Scientist: The target is an ArsR-family transcriptional regulator from Pseudonocardiaceae: MATSGRTDVAPVRAVRTLESDEHAAQLFKALADPVRIRLVRLVRTAANGEECFCGLSTEFDMPQPSLSHHLSVLVKAGVLSRERRGTWSWYRVCPEAWQALSAILEPGGLLVRRPATEPDSCR

The starting binder is an antibody Fv, with heavy (HC) and light (LC) variable domains: VH: EVQLVESGGGLVQPGGSLRLSCAASGFSVSVYLMNWVRQAPGKGLEWVSYIDGIYGDIYYADSVKGRFTISRDNAKNSLYLQMNSLRAEDTAVYYCARLEFTKKPNGEILRKMYWGQGTLVTVSS VL: DIVMTQSPLSLPVTPGEPASISCRSSQSLLLSKGLQMLDWYLQKPGQSPQLLIYLASKRFSGVPDRFSGSGSGTDFTLKISRVEAEDVGVYYCMQTSDFITFGQGTRLEIK

Here is the predicted structure of the unmutated complex.
Amino acid sequence: MATSGRTDVAPVRAVRTLESDEHAAQLFKALADPVRIRLVRLVRTAANGEECFCGLSTEFDMPQPSLSHHLSVLVKAGVLSRERRGTWSWYRVCPEAWQALSAILEPGGLLVRRPATEPDSCR
Amino acid sequence: EVQLVESGGGLVQPGGSLRLSCAASGFSVSVYLMNWVRQAPGKGLEWVSYIDGIYGDIYYADSVKGRFTISRDNAKNSLYLQMNSLRAEDTAVYYCARLEFTKKPNGEILRKMYWGQGTLVTVSS
Amino acid sequence: DIVMTQSPLSLPVTPGEPASISCRSSQSLLLSKGLQMLDWYLQKPGQSPQLLIYLASKRFSGVPDRFSGSGSGTDFTLKISRVEAEDVGVYYCMQTSDFITFGQGTRLEIK
Repeated sequence: MATSGRTDVAPVRAVRTLESDEHAAQLFKALADPVRIRLVRLVRTAANGEECFCGLSTEFDMPQPSLSHHLSVLVKAGVLSRERRGTWSWYRVCPEAWQALSAILEPGGLLVRRPATEPDSCR
Repeated sequence: EVQLVESGGGLVQPGGSLRLSCAASGFSVSVYLMNWVRQAPGKGLEWVSYIDGIYGDIYYADSVKGRFTISRDNAKNSLYLQMNSLRAEDTAVYYCARLEFTKKPNGEILRKMYWGQGTLVTVSS
Repeated sequence: DIVMTQSPLSLPVTPGEPASISCRSSQSLLLSKGLQMLDWYLQKPGQSPQLLIYLASKRFSGVPDRFSGSGSGTDFTLKISRVEAEDVGVYYCMQTSDFITFGQGTRLEIK
């Protein structure tokens, strides 16, 4: 027995995982920098899905204020979350931002295949 | 070159108030983790408080929480410690300090606290 | 808070002999990438603290090579291979893994 209605129409991962065109643009702008792409990759691939400023700073040859600025741009855009633990900020990738971007980029969204697996959600 | 110059120390009675200042040069206080560290006469070092550069997070040691207030004025490039309800045990040399963790241009990782010369606070009847 | 315990608290040394100072933390000072957030400072009489060793084992520029640091996790050691008169002062370990705390200090004196 064929399930004609369900096989003909895939569920739309609605653009409503994005709050507005302005929010989507802010996410893409925050990611439109090679340093910030690398920062997200380093955090995403870190043990337990989180990384401190200490670990991130070992990977870049730049002054502390410059690296802090890049991280603040990602936090302000909602790409990363920040948690202060004593003298160190710890960063995690926000799954909500990733879900919003993938909803635009998935098949049936705009033009991009769905990512395989996403990290834990932001709080 | 990094320079930190504390001022405002002096003699004050128990229960009194005093405001310490730290004038910074060679860097911006708005982007580094800035600290107050104290040392009672003949005793060891004790961290008092810090303010984070970009995010502005503020923390205090339990011994001073509720009585001391750290602040900064980015336009004057200065760090402050407002000390209220002073006690004899607050008698110390107070250091302004910048804590750094950075990769230098030559690729070497540096972790260093930069210290001022200190200013003496004496709390005595 | 992380408690830092130094030993000995008083260390009289004959010039030319080695010295060793222990620092123990109540919690691991290890952060990401193998970073051990333990630094050693020397406070000479009448001076502000000056950096000797950072990240457990790295010697700061200009510090003589008779100074060395080692250890990981909760146990750290500062060694001076041959004590000189200029080494007199109080040695502090400082942790910055979680807030900032200092050991009690070790007073090194020439006997």

Where does it sit?

Colleague: Across the target's helices around C54 and S68, and the strands and loop from R82 to Y91. Numbering runs sequentially along each chain, and binder residues are marked HC or LC. All structures and binding effects here are computed predictions, not measurements.

Scientist: Each design edits the best so far, the parent. What does LC L31K, in CDR-L1, do?

Colleague: It comes out behind in the prediction. Leucine rests against target C54 and W88, while lysine keeps only C54. A flexible, charged side chain is probably a poor partner for the tryptophan ring.

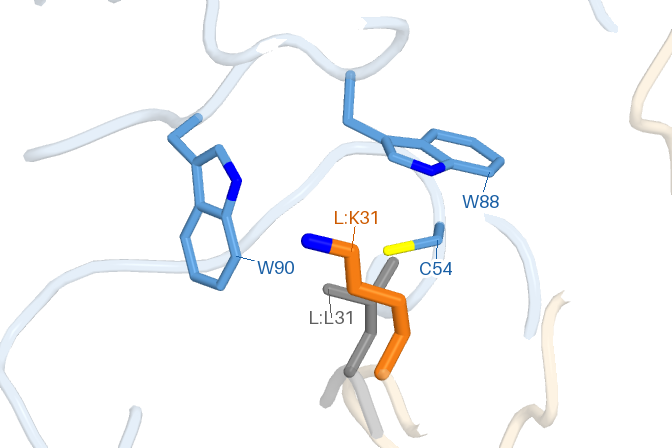
LC L31K with target C54, W88 and W90, showing the old side chain in gray, the new in orange and target residues in blue. Only one of the repeated predictions is pictured each time, with dashes for its possible hydrogen bonds; the text goes by what most predictions agree on, which may be fewer bonds.

Scientist: And HC P105L, in CDR-H3?

Colleague: The modelled interaction is essentially unchanged. Proline only grazes target D61, and leucine finds no consistent partner, though HC K103 picks up target F60. The parent stays.

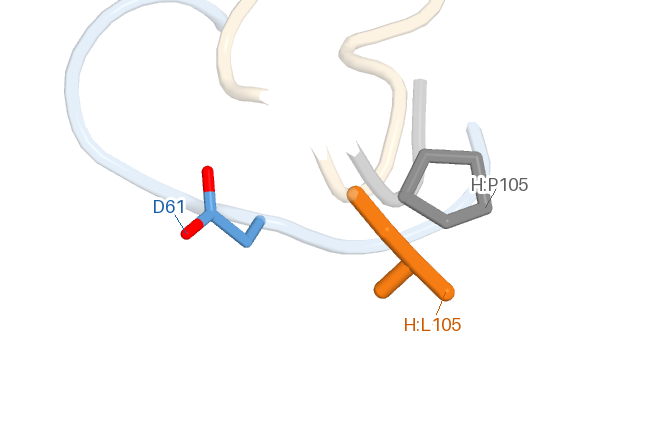
HC P105L beside target D61.

Scientist: What about HC F101M, in the same loop?

Colleague: It comes out level with the parent and isn't kept. Methionine loses target S57 but retains the packing on C54 and W88 and the backbone hydrogen bond to Q64. The ring seems dispensable here.

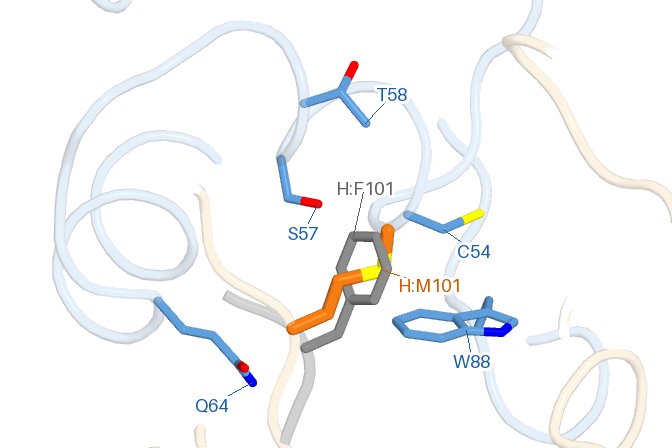
HC F101M with target C54, S57, T58, Q64 and W88.

Scientist: How does HC Y55I fare, in CDR-H2?

Colleague: It is expected to reduce affinity. Tyrosine lies against target S72 and R82, possibly a span too long for isoleucine. That is tentative, because the new design has no reliably predicted placement.

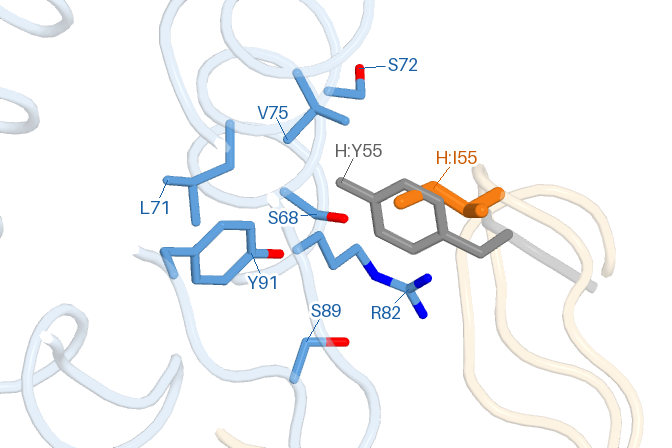
HC Y55I with nearby target residues, including S72, V75 and R82.

Scientist: And HC Y55W?

Colleague: The modelled interaction gets stronger. Tryptophan keeps target S72 and R82 and also reaches V75, while HC Y50 and HC D57 add packing on target G86 and R84, respectively. The broader ring plausibly covers more of this helix and strand. This becomes the parent.

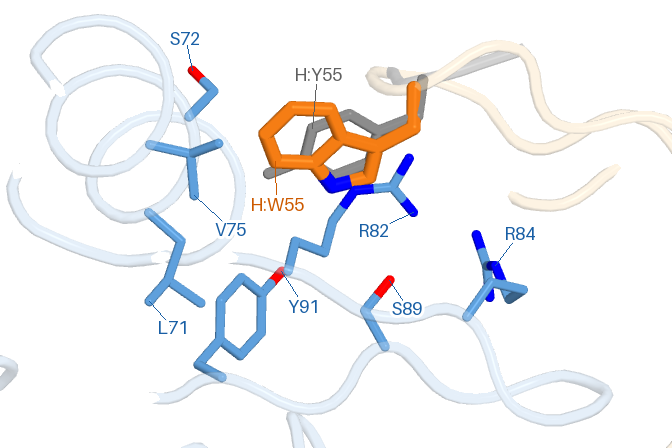
HC Y55W with nearby target residues, including S72, V75, R82 and Y91.

Scientist: What happens with HC I109F, in CDR-H3?

Colleague: Predicted affinity holds steady. Both side chains lean on target T58, so the extra bulk finds no new partner. Elsewhere, the design gains a hydrogen bond to target T87 but loses some packing on T87 and W88. Isoleucine stays.

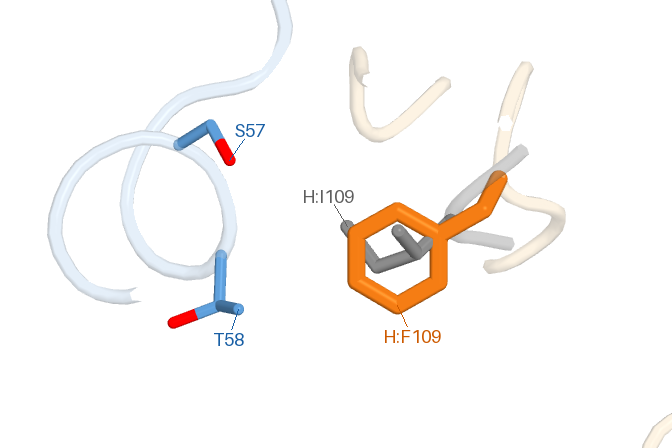
HC I109F beside target S57 and T58.

Scientist: And LC K33L, in CDR-L1?

Colleague: The modelled interaction gets weaker. Lysine touches target G55 and T58 and forms a salt bridge with E59. Leucine lies against G55 and E59 but cannot pair with the charge, which is the likely cost, although contacts around target T87 also shift.

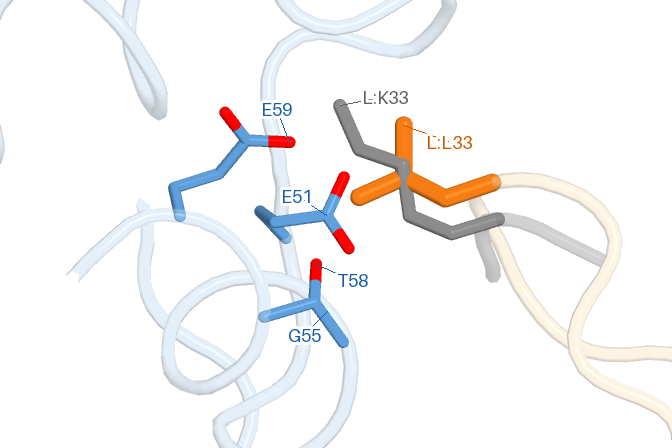
LC K33L with target E51, G55, T58 and E59.

Scientist: What does HC W55Q give?

Colleague: A design that falls behind the parent in the prediction. Glutamine keeps target R82 but lets go of S72 and V75. Taken with the isoleucine and tyrosine results, this suggests the position favors a broad aromatic face.

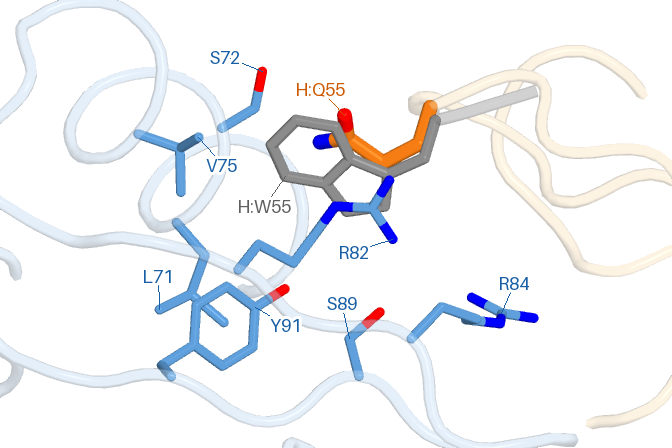
HC W55Q with nearby target residues, including S72, V75 and R82.

Scientist: How about HC F101L?

Colleague: That edit is expected to enhance affinity, and it carries forward. Leucine exchanges target C54 and S57 for F53, keeping W88 and the backbone bond to Q64. Since methionine made no difference in the earlier parent, the gain probably reflects leucine's compact, branched shape more than removal of the ring.

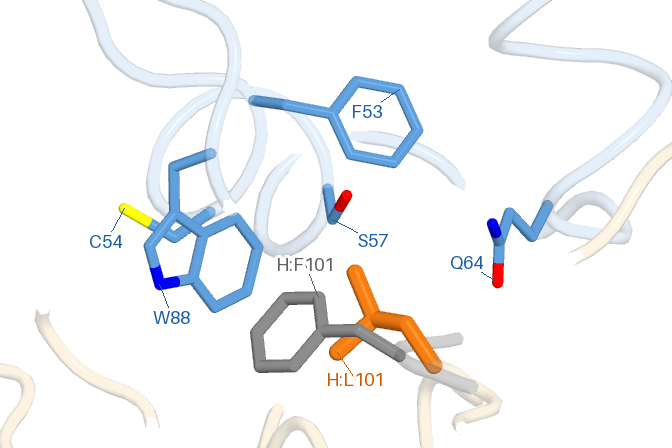
HC F101L with target F53, C54, S57, Q64 and W88.

Scientist: And HC D52P, in CDR-H2?

Colleague: It comes out far behind in the prediction. Aspartate sits against target R84 and forms a salt bridge with it. Proline removes the charge and may distort the loop, but the predicted complex is too uncertain to separate those causes.

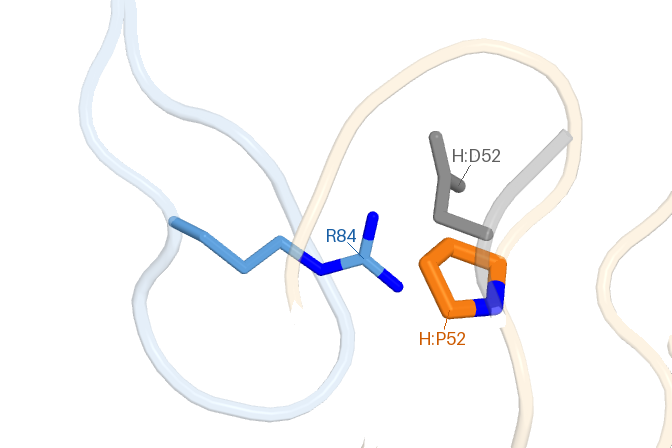
HC D52P beside target R84.

Scientist: What does HC K103M do, in CDR-H3?

Colleague: It comes out ahead in the prediction and becomes the parent. Lysine touches target T58 and hydrogen-bonds to its backbone. Methionine instead settles among target S57, F60, M62 and L67, a largely nonpolar patch that should suit an uncharged, flexible chain. HC L101 also reaches target S57, and LC K33 gains hydrogen bonds to target T58 and the G55 backbone.

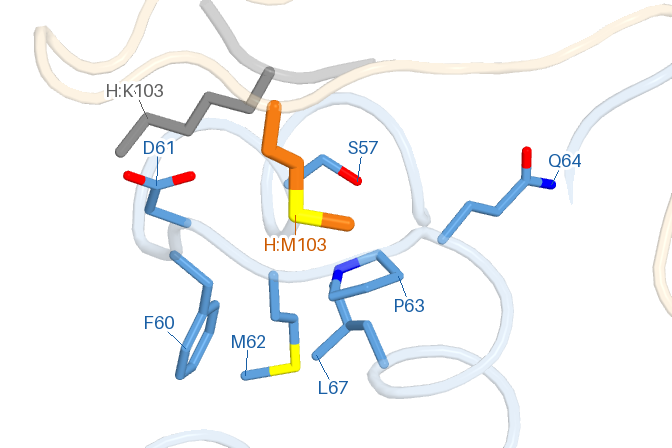
HC K103M with nearby target residues, including S57, F60, M62 and L67.

Scientist: And LC L35V, in CDR-L1?

Colleague: There is no real change in predicted affinity. Leucine packs on target C54 and T58, which the shorter valine only brushes. LC K33 loses its hydrogen bonds, while HC Y50 gains one to target R84, perhaps compensating. The parent stands.

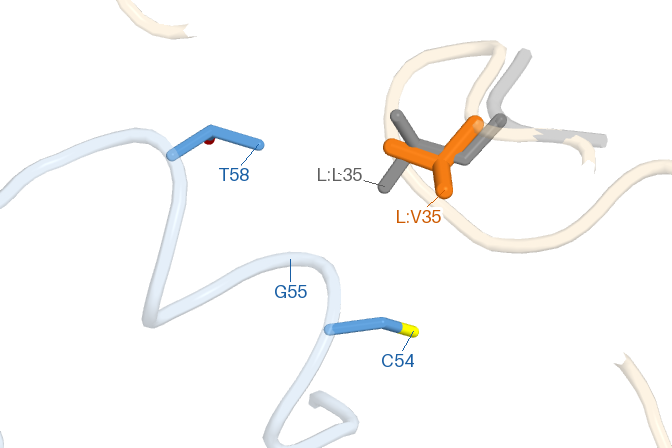
LC L35V with target C54, G55 and T58.

Scientist: What about HC R111I, in CDR-H3?

Colleague: The design roughly ties with the parent in the prediction, so arginine stays. Isoleucine gives up arginine's hydrogen bonds to target T87 but keeps the packing on W88, which HC L99 now touches too. Those bonds appear replaceable, though several other contacts also rearrange.

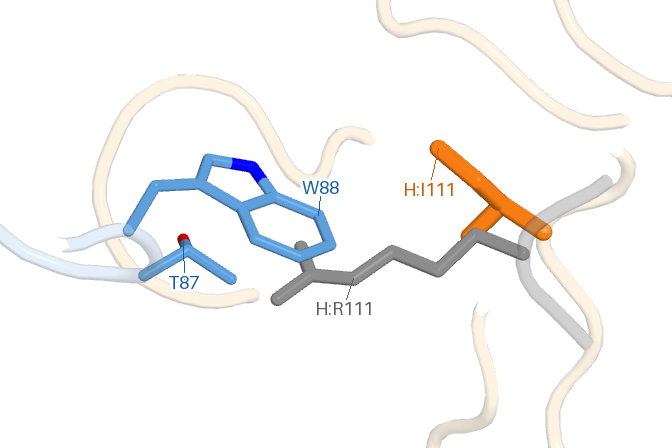
HC R111I beside target T87 and W88.

Scientist: And HC K104R, in the same loop?

Colleague: The modelled interaction gets much weaker. Lysine barely reaches target F60 and D61, and arginine has no stable contact. HC M103 loses target L67 and HC W55 loses a hydrogen bond to target Y91, but the contacts don't really explain so large a drop.

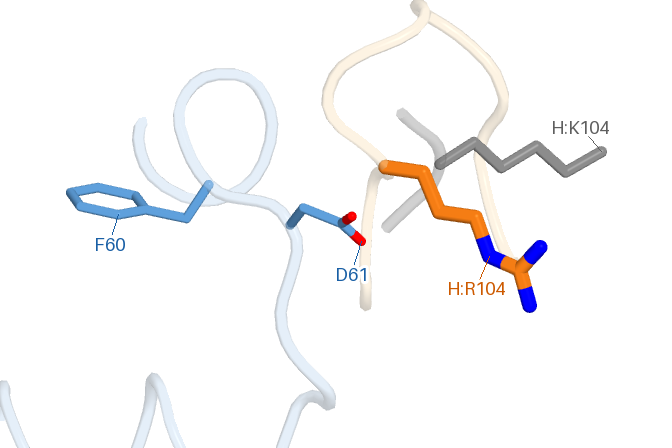
HC K104R beside target F60 and D61.

Scientist: Which design is best overall?

Colleague: The one carrying HC Y55W, HC F101L and HC K103M. It comes out far ahead of the start in the prediction, with a confidently modelled interface: VH: EVQLVESGGGLVQPGGSLRLSCAASGFSVSVYLMNWVRQAPGKGLEWVSYIDGIWGDIYYADSVKGRFTISRDNAKNSLYLQMNSLRAEDTAVYYCARLELTMKPNGEILRKMYWGQGTLVTVSS VL: DIVMTQSPLSLPVTPGEPASISCRSSQSLLLSKGLQMLDWYLQKPGQSPQLLIYLASKRFSGVPDRFSGSGSGTDFTLKISRVEAEDVGVYYCMQTSDFITFGQGTRLEIK

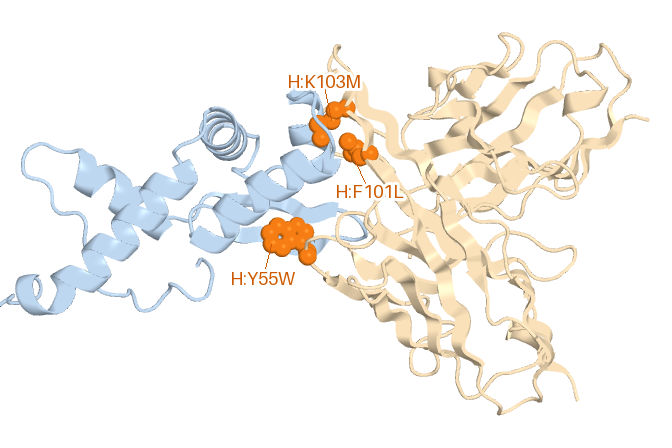
The whole final complex, with the target in pale blue, the binder in pale orange and the side chains that differ from the start as orange spheres.

Scientist: So what does this target want from a binder?

Colleague: The predictions favor a broad aromatic at HC 55, over target S72, V75 and R82; leucine at HC 101, against target F53 and W88; and methionine at HC 103, among target F60, M62 and L67. They also favor keeping leucine at LC 31, on target W88, and the charge pairs of HC D52 with target R84 and LC K33 with target E59. HC D57 pairs with target R82 and R84 too, though no edit tests it.

The edits at HC 105, HC 109, HC 111 and LC 35 make little predicted difference. The predictions argue against a smaller, nonaromatic residue at HC 55, lysine at LC 31, breaking those tested salt bridges, and arginine at HC 104, where even a conservative edit with little direct contact is costly.